# Reading an antibody interface on a Bacillales N-acetyltransferase domain

A glutamine in a loop of the target is touched by all three heavy-chain binding loops (CDRs) of the starting antibody Fv, and by one from the light chain. The target is an N-acetyltransferase domain-containing protein from Bacillales.

Target sequence: MQYQLYEGMPPEDVIEQIMNLYETIFQTSSENIRNKMQKVDRLLVLVALDNGKVVGFKLGYEQGANEFYSCIGGVDSAYRRQGIGSTLMTMQHDTG

Starting Fv: VH: EVQLVQSGPELKKPGASVKVSCKASGYTFTKYAINWVRQAPGQGLEWMGWINIPIDEITYADDFKGRFVFSLDTSVSTAYLQISSLKAEDTAVYYCERGGTHSNWGQGTLVTVSS VL: DIQVTQSPSSLSASVGDRVTITCITSTDLFGNINWYQQKPGKVPKLLISGASTLQPGVPSRFSGSGSGTDFTLTISSLQPEDVATYYCLQIFKLPRTFGQGTKVEIK

The two are predicted to dock like this:
């Protein structure tokens, strides 16, 4: 399992995978979250990768006087119980 | 042509059980969640919960943990809501709704619980 | 759970009036709120998704706006067929939460 941090907008293929996973997990359009990612000052995107496949993600951003906000995250159900969710959460805290 | 067709109205006595069906057609059943929504007579809409089929997860809102059970039969593209130990306050219309980026509603199933 | 406070609970207006309905939430939704119309005796119908996206077939007199925790449904010129109860639904986190509803009537 490989973990990748992006400081800013990820490559398009990574974004599309995150958005597809988001829509599956949350059963709603990813359009508003994607638009928010483009507008924040310091976007932080964490992904978990299995051979280039995004299987987990965690989104965060900085707002105002160095305040960091965790927005949303998710893990592919086929990859649950492997500690991916807690690993992404720990990495976000260490980066923020 | 996405359709959600629910089973017909039910008249039940307190303490009985009921099972409402919601048969889906016109889309890949296993690609989207099924929401359940309650509306008591003259009242607003309540989100009861969902079965998120793609990720095999069920969520119940707090007021619906216990006597309310969601289930599926994917071989016939049908979702079910079962209510046990029926009470008079369970009298309502129960809707199923397809999840995803589009909204499609079943026609509703009136469950009446009366002595 | 995310609290959703919808106001007013009811209103009565004349044909042609501008009508506004608001939902205020306990946390930022990032625009993840839907608006539904339920005409008397009918099933609910999605009017607006994601705060502002008008659904196909919905008249252009309906619009949605807002951000953060404050969201508004507007009917620019109320028509007789708009008599209904309107609901917002936050779709950002589980459990999803409906507003209490706003019953709109013609004077």
């Amino acid at each position: 399992m490989q973990y990748q941090l992006y400081e800013g907008m990820p490559p398009e293929d990574v974004i599309e995978q995150i958005m597809n996973l988001y829509e599956t997990i949350f059963q709603t359009s990813s359009e508003n979250i994607r638009n928010k990612m483009q507008k924040v000052d310091r976007l932080l995107v964490l992904v978990a990768l299995d051979n280039g496949k995004v299987v987990g993600f965690k989104l965060g951003y900085e707002q105002g006087a160095n305040e960091f906000y965790s927005c949303i995250g998710g893990v592919d159900s086929a990859y649950r119980r492997q500690g991916i969710g807690s690993t992404l959460m720990t990495m976000q805290h260490d980066t923020g | 042509e996405v359709q959600l067709v629910q089973s017909g109205p039910e008249l039940k006595k307190p303490g009985a059980s009921v099972k409402v069906s919601c048969k889906a057609s016109g889309y890949t059943f296993t690609k989207y969640a099924i929401n359940w929504v309650r509306q008591a007579p003259g009242q607003g809409l309540e989100w009861m919960g969902w079965i998120n089929i793609p990720i095999d997860e069920i969520t119940y809102a707090d007021d619906f943990k216990g006597r309310f059970v969601f289930s599926l039969d994917t071989s016939v593209s049908t979702a079910y809501l079962q209510i046990s130990s029926l009470k008079a306050e369970d009298t309502a219309v129960y809707y199923c709704e397809r999840g995803g980026t589009h909204s499609n509603w079943g026609q509703g199933t009136l469950v009446t619980v009366s002595s | 759970d995310i609290q959703v406070t919808q106001s007013p609970s009811s209103l009565s207006a004349s044909v042609g009036d501008r009508v506004t309905i608001t939902c205020i939430t306990s946390t930022d939704l990032f625009g993840n709120i839907n608006w539904y119309q339920q005409k008397p005796g009918k099933v609910p119908k999605l009017l607006i998704s994601g705060a502002s996206t008008l659904q196909p077939g919905v008249p252009s007199r309906f619009s949605g706006s807002g951000s953060g925790t404050d969201f508004t449904l507007t009917i620019s010129s109320l028509q007789p067929e708009d008599v209904a109860t309107y609901y917002c639904l936050q779709i950002f986190k589980l459990p999803r939460t409906f507003g209490q509803g706003t019953k709109v009537e013609i004077k």

Every binding outcome here comes from a predicted interface score, and the structures too are computed rather than measured. Antibody residues carry H: or L: for the heavy or light chain, target residues have no prefix, and numbering is sequential along each chain.

That glutamine is Gln27. Beside it, H:Asn52 and L:Arg96 hydrogen-bond to the target's backbone, while farther along L:Phe30 rests against Ile33, Lys36, Tyr61 and Cys71. Each trial alters the baseline, the best design so far, and its replacements carry forward only if it scores above that baseline.

## H:N52L, H:G99S and L:G50S

What happens with leucine in CDR-H2 and serines for glycines in CDR-H3 and CDR-L2? The design scores below the baseline. Originally, H:Asn52 bonds to the backbone of Thr24 and Ile25, H:Gly99 grazes Gln27, and the L:Gly50 backbone bonds to Asn32. Leucine cannot make asparagine's side-chain bonds, a plausible cost, but the variant's placement is too uncertain to tell.

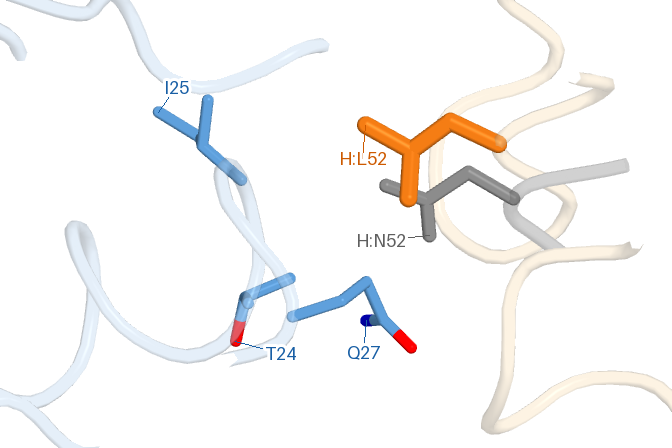
H:N52L near Thr24, Ile25 and Gln27, with the old side chain gray, the new one orange and target residues blue. These views use one predicted model apiece and draw its polar contacts as dashes; the text counts only contacts that most of the models share.

## H:A33G and L:R96Q

How do glycine in CDR-H1 and glutamine in CDR-L3 fare? Predicted affinity is far lower. In the baseline, H:Ala33 lies against Gln27, and L:Arg96 bonds to the backbone of Phe26 and Gln27. No reliable complex emerges, though shortening both side chains may loosen the hold on this stretch.

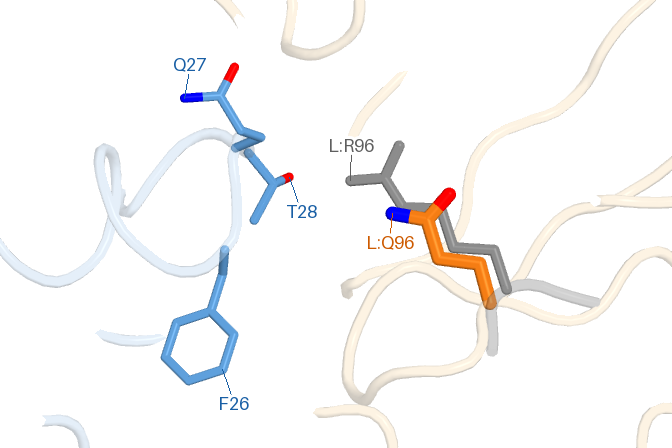
L:R96Q beside Phe26, Gln27 and Thr28.

## L:N32Q and L:K93T

What comes of a longer amide in CDR-L1 and threonine in CDR-L3? The pair is predicted to boost binding and enters the baseline. L:Asn32 only brushes its target neighbors, whereas L:Gln32 hydrogen-bonds to Tyr22, the target's Asn32 and the Ser29 backbone. L:Thr93 grazes Ile72, where lysine has no lasting contact. Glutamine's extra reach is a likely contributor, although the two replacements are not separated.

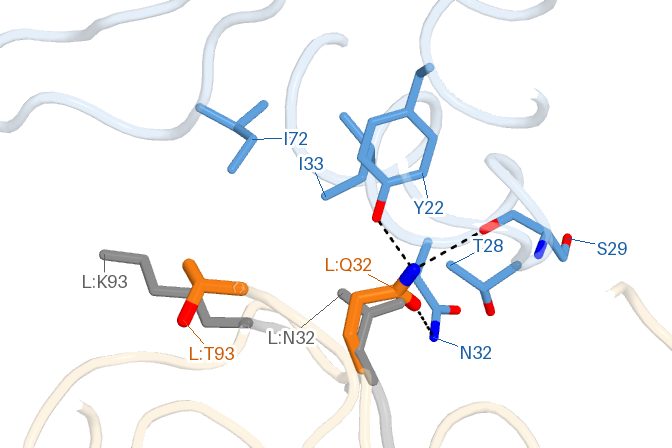
L:N32Q and L:K93T with Tyr22, Ser29, Asn32 and Ile72.

## H:E57D and L:I91F

Does a shorter acid in CDR-H2, with an aromatic ring in CDR-L3, change things? It comes out far behind in the prediction. H:Asp57 loses glutamate's salt bridge to Arg80, presumably for lack of reach. L:Phe91 meets Thr28 as isoleucine does, but light-chain contacts with Gln27, Ser29 and Ile72 disappear, perhaps through crowding. New packing of H:Pro54 against Thr24 does not compensate.

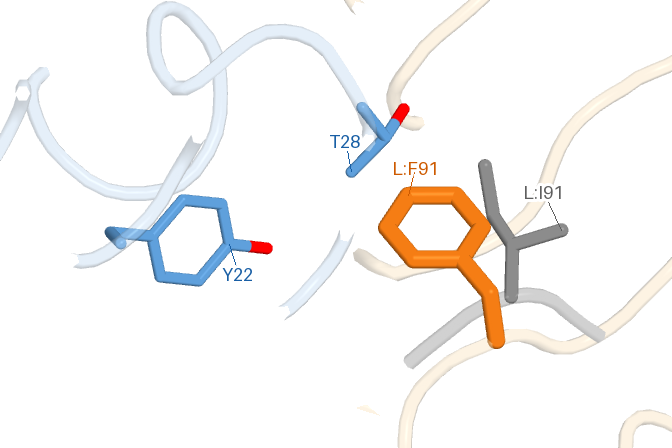
L:I91F beside Tyr22 and Thr28.

## H:G99S, L:I91V and L:F92M

What about serine in CDR-H3, with valine and methionine in CDR-L3? This design is superior by the score and becomes the baseline. H:Ser99 turns a faint touch on Gln27 into a hydrogen bond, and L:Val91 keeps Thr28. L:Met92 retains Ile72, gives up Cys71 and bonds through its backbone to Tyr22.

Elsewhere, L:Asp28 gains a salt bridge to Lys36 and a bond to Tyr61, and L:Phe30 reaches Ile72, while the heavy chain loses contacts with Ile25, Ser29 and the Gln27 backbone. Slimmer side chains may let the light chain settle closer, but no single replacement can take the credit.

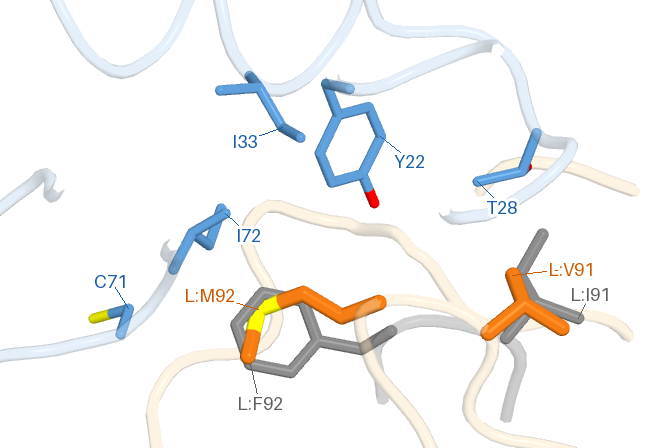
L:F92M and L:I91V among Tyr22, Thr28, Cys71 and Ile72.

## L:Q32N and L:V91G

How does the design respond to trimming side chains in CDR-L1 and CDR-L3? It scores far below the baseline. L:Asn32 keeps only the Tyr22 bond, and L:Gly91 hardly reaches Thr28, which valine presses against. The L:Met92 bond to Tyr22 also goes, along with some packing on Ile72 and Phe26, suggesting a broadly looser fit.

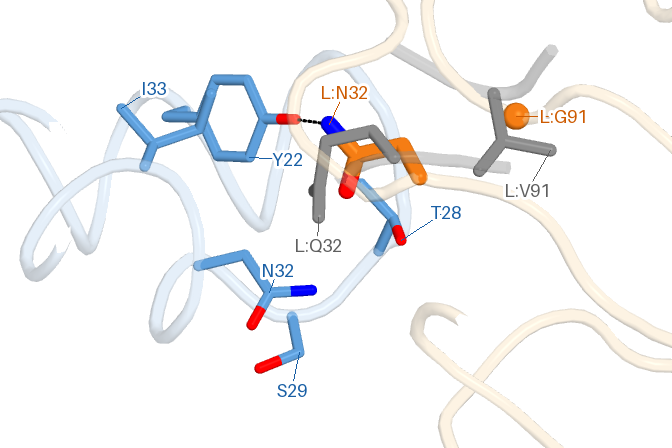
L:Q32N and L:V91G with Tyr22, Thr28, Ser29 and Asn32.

## H:S99G and L:G31E

What if glycine returns to CDR-H3 while CDR-L1 gains a glutamate? Predicted affinity is about the same, so the baseline stays. L:Glu31 keeps glycine's backbone bond to Asn32, leans on that residue and forms a salt bridge with Lys36. Meanwhile, Gln27 loses its bonds from H:Ser99 and L:Arg96. Gains and losses may cancel.

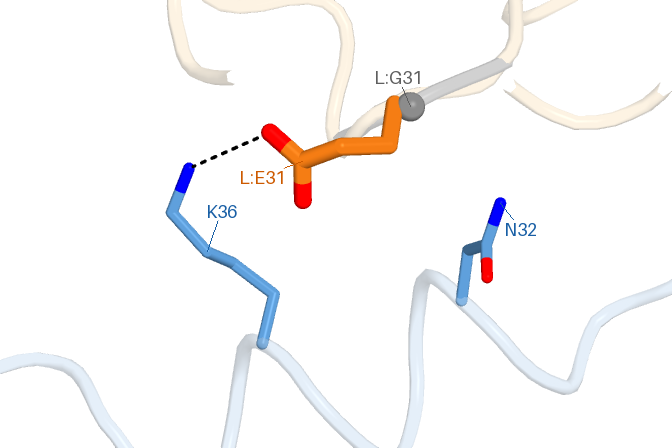
L:G31E beside Asn32 and Lys36.

## H:W50S

What follows when a bulky CDR-H2 tryptophan becomes serine? The replacement comes out ahead in the prediction and joins the baseline. H:Trp50 lies against Phe26 and Gln27, while H:Ser50 has no persistent target contact. The contacts do not explain this gain, and relief of crowding is only a guess.

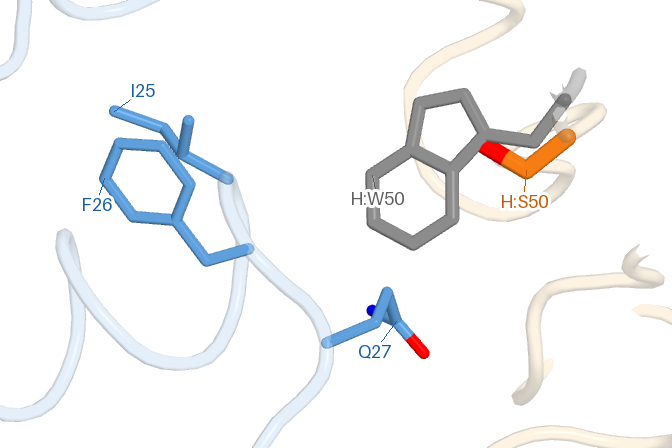
H:W50S near Ile25, Phe26 and Gln27.

## H:N52Y and L:L94R

Where do tyrosine in CDR-H2 and arginine in CDR-L3 leave the design? It is far inferior by the score. H:Asn52 bonds to the Thr24 and Ile25 backbone, and L:Leu94 gives Phe26 a nonpolar partner. A large ring and a charge could disrupt these roles, though the variant cannot be placed with confidence.

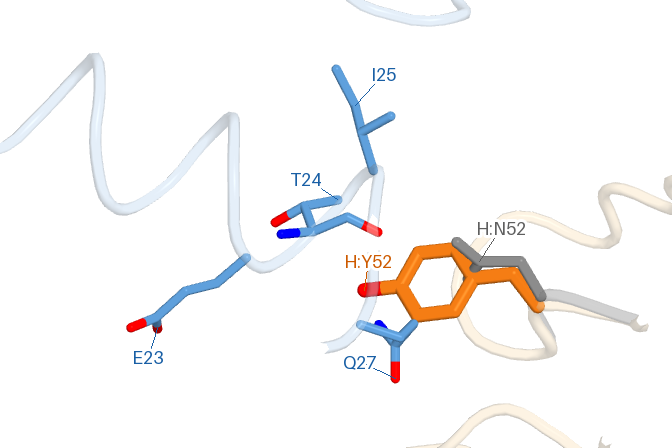
H:N52Y laid onto the earlier design's pose, near Thr24, Ile25 and Gln27.

## L:G31H, L:Q32L and L:T93F

What do histidine and leucine in CDR-L1 do alongside phenylalanine in CDR-L3? They are predicted to diminish binding greatly. In the baseline, the L:Gly31 backbone bonds to Asn32, L:Gln32 links Tyr22, Ser29 and Asn32, and L:Thr93 touches Phe26. Leucine cannot supply glutamine's hydrogen bonds, but without a dependable structure the cause stays open.

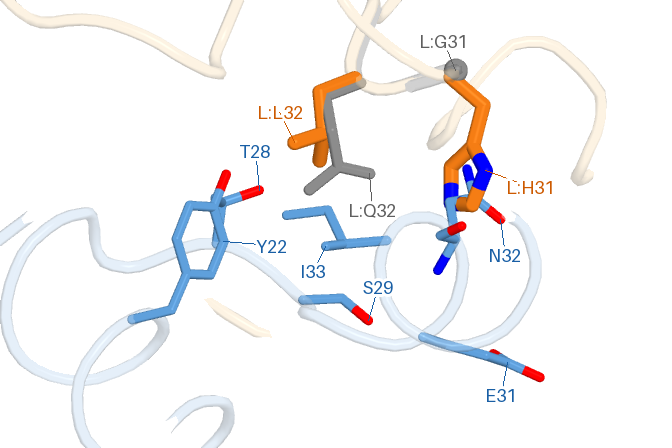
L:Q32L and L:G31H laid onto the earlier design's pose, near Tyr22, Ser29 and Asn32.

## H:S99G, L:G31T and L:Q32N

How does glycine in CDR-H3 combine with threonine and asparagine in CDR-L1? Predicted affinity is much lower. H:Gly99 lacks serine's bond to Gln27. Both new light-chain residues bond to the target's Asn32, but glutamine's contacts with Tyr22, Ser29 and Ile33 vanish. L:Gly50, L:Met92 and L:Leu94 lose contacts too, so the disturbance appears to spread.

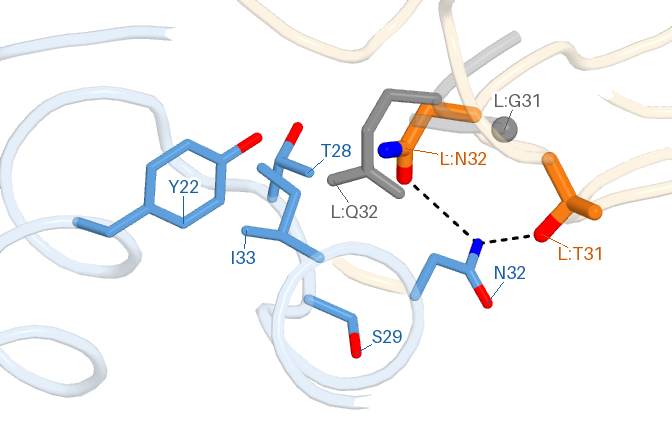
L:Q32N and L:G31T with Tyr22, Ser29, Asn32 and Ile33.

## L:F30Y

What difference does one hydroxyl on the CDR-L1 ring make? The variant scores far below the baseline. L:Tyr30 still meets Ile33, Lys36, Tyr61 and Cys71, and adds a hydrogen bond to Tyr61, but loses Ile72. Fitting a polar group into this largely nonpolar pocket probably costs more than the bond returns.

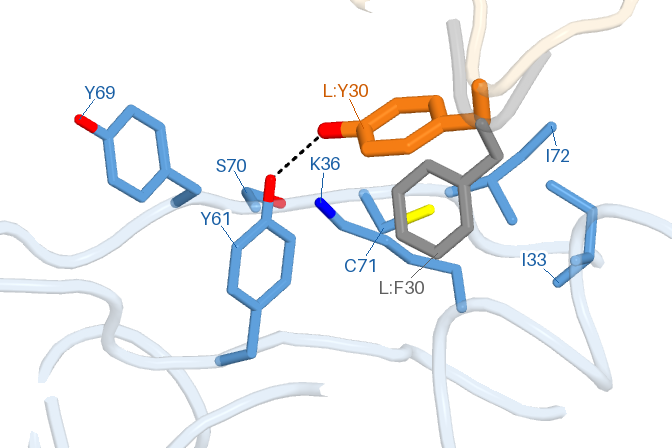
L:F30Y among Ile33, Lys36, Tyr61, Cys71 and Ile72.

## L:F30Q and L:M92F

And glutamine at that position, with phenylalanine restored in CDR-L3? The pair falls far behind in the prediction and yields no trustworthy arrangement. Glutamine is probably a poor substitute for a ring among nonpolar neighbors, although the L:Met92 contacts with Tyr22 and Ile72 are also at stake.

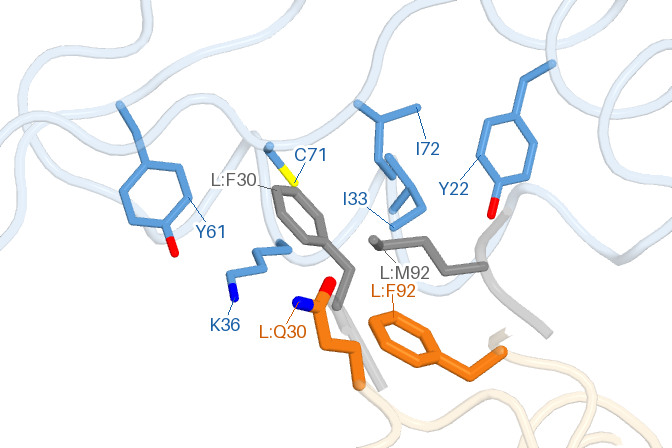
L:F30Q and L:M92F with Tyr22, Ile33, Tyr61 and Ile72.

## L:Q32D

How does a short acid compare with the CDR-L1 glutamine? It is predicted to diminish binding sharply. L:Asp32 bonds to and rests against the target's Asn32, but loses Tyr22, Ser29 and Ile33. Together with the asparagine and leucine variants, this suggests that the site rewards both length and an amide's ability to donate and accept hydrogen bonds.

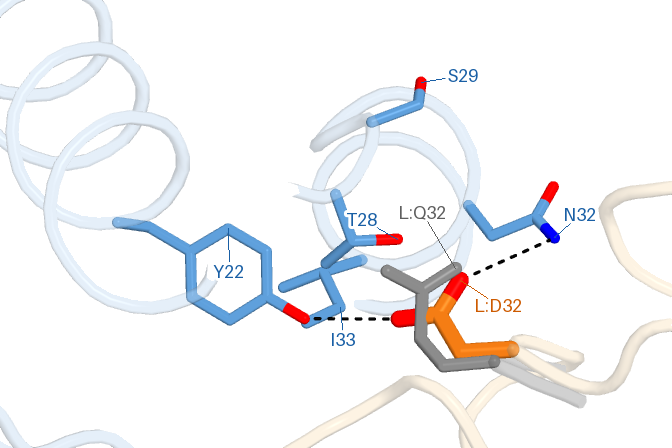
L:Q32D near Tyr22, Ser29, Asn32 and Ile33.

## L:T93F and L:R96I

What results from making CDR-L3 more hydrophobic? By the score, this design is far inferior. L:Phe93 meets Cys71 instead of threonine's partner, Phe26. L:Ile96 touches Phe26 but cannot reproduce arginine's bonds to the Phe26 and Gln27 backbone, and L:Met92 loses its Tyr22 bond. The new packing seems a poor trade for those polar contacts.

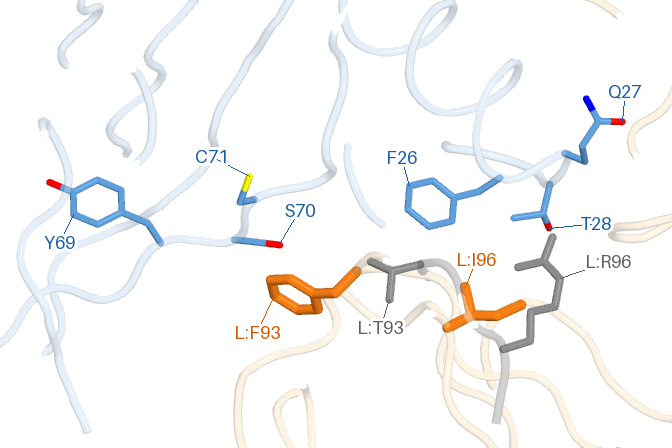
L:T93F and L:R96I with Phe26, Gln27 and Cys71.

## L:F30L and L:L94M

Do two nonpolar exchanges, in CDR-L1 and CDR-L3, shift the result? Predicted affinity ends up far lower. L:Leu30 keeps Ile33, Lys36 and Cys71 but misses Tyr61 and Ile72, and L:Met94 only skims Phe26, where leucine sits snugly. Shape appears to matter as well as hydrophobicity.

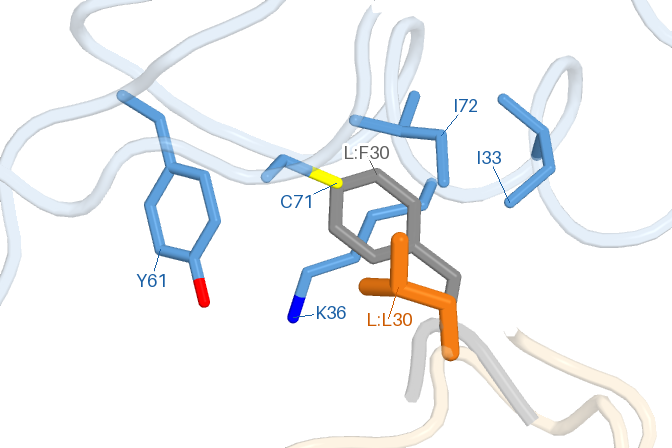
L:F30L among Ile33, Lys36, Tyr61, Cys71 and Ile72.

## L:G31L and L:L94K

What of leucine in CDR-L1 with lysine in CDR-L3? Together they score far below the baseline. L:Leu31 retains the backbone bond to Asn32 and adds packing there, while L:Lys94 keeps Phe26 and adds a bond to the Ile25 backbone. These contacts leave the drop unexplained, though partly burying a charge could be costly.

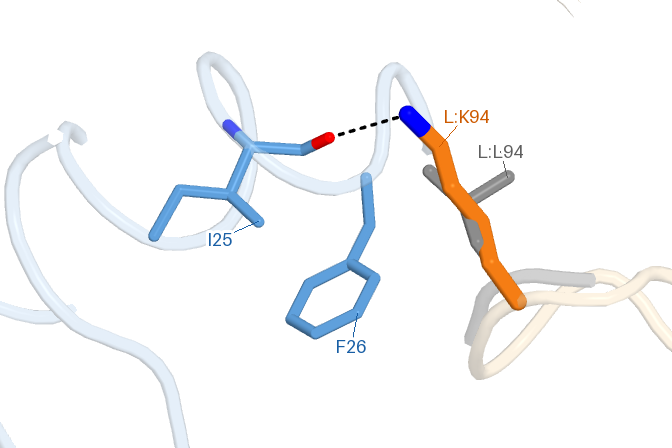
L:L94K beside Ile25 and Phe26.

## H:S99N

How does asparagine serve in place of the CDR-H3 serine? It comes out about level in the prediction, and serine stays. H:Asn99 bonds to the backbone of Gln27, the residue that serine also engages, so either small polar side chain seems to fit.

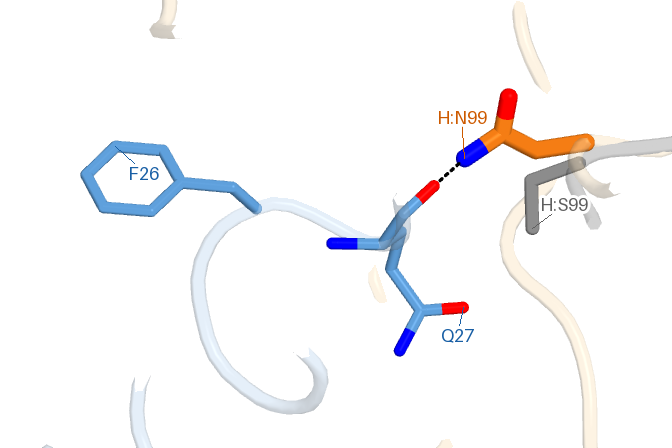
H:S99N beside Phe26 and Gln27.

## The design carrying H:W50S, H:G99S, L:N32Q, L:I91V, L:F92M and L:K93T

The best design combines these replacements, and its predicted affinity is far higher than that of the starting Fv.

Final Fv: VH: EVQLVQSGPELKKPGASVKVSCKASGYTFTKYAINWVRQAPGQGLEWMGSINIPIDEITYADDFKGRFVFSLDTSVSTAYLQISSLKAEDTAVYYCERSGTHSNWGQGTLVTVSS VL: DIQVTQSPSSLSASVGDRVTITCITSTDLFGQINWYQQKPGKVPKLLISGASTLQPGVPSRFSGSGSGTDFTLTISSLQPEDVATYYCLQVMTLPRTFGQGTKVEIK

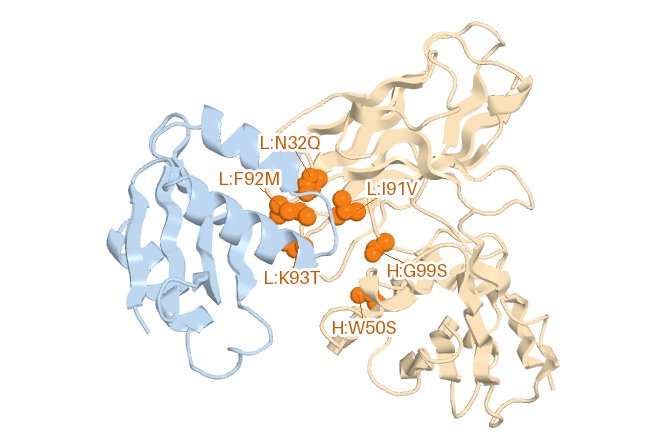
The whole final complex, with the target pale blue, the binder pale orange and side chains that differ from the start as orange spheres.

In this confidently modelled interface, the clearest preferences lie in CDR-L1, where single replacements test them. The predictions favor L:Phe30, a ring without a hydroxyl, among Ile33, Lys36, Tyr61, Cys71 and Ile72. They also favor L:Gln32, an amide long enough to join Tyr22, Ser29 and Asn32.

Around Gln27, they favor small H:Ser50 over tryptophan and accept either H:Ser99 or H:Asn99. Less directly, the combined replacements support keeping H:Ala33 against Gln27, H:Asn52 and L:Arg96 as donors to the target's backbone, and H:Glu57 within reach of Arg80. Moderate nonpolar side chains appear to suit CDR-L3, with L:Val91 on Thr28, L:Met92 on Ile72 and L:Leu94 on Phe26.

The predictions argue against shortening the long polar side chains, exchanging backbone-binding donors for hydrophobic groups, or putting polarity into the phenylalanine pocket, even when doing so creates a new contact.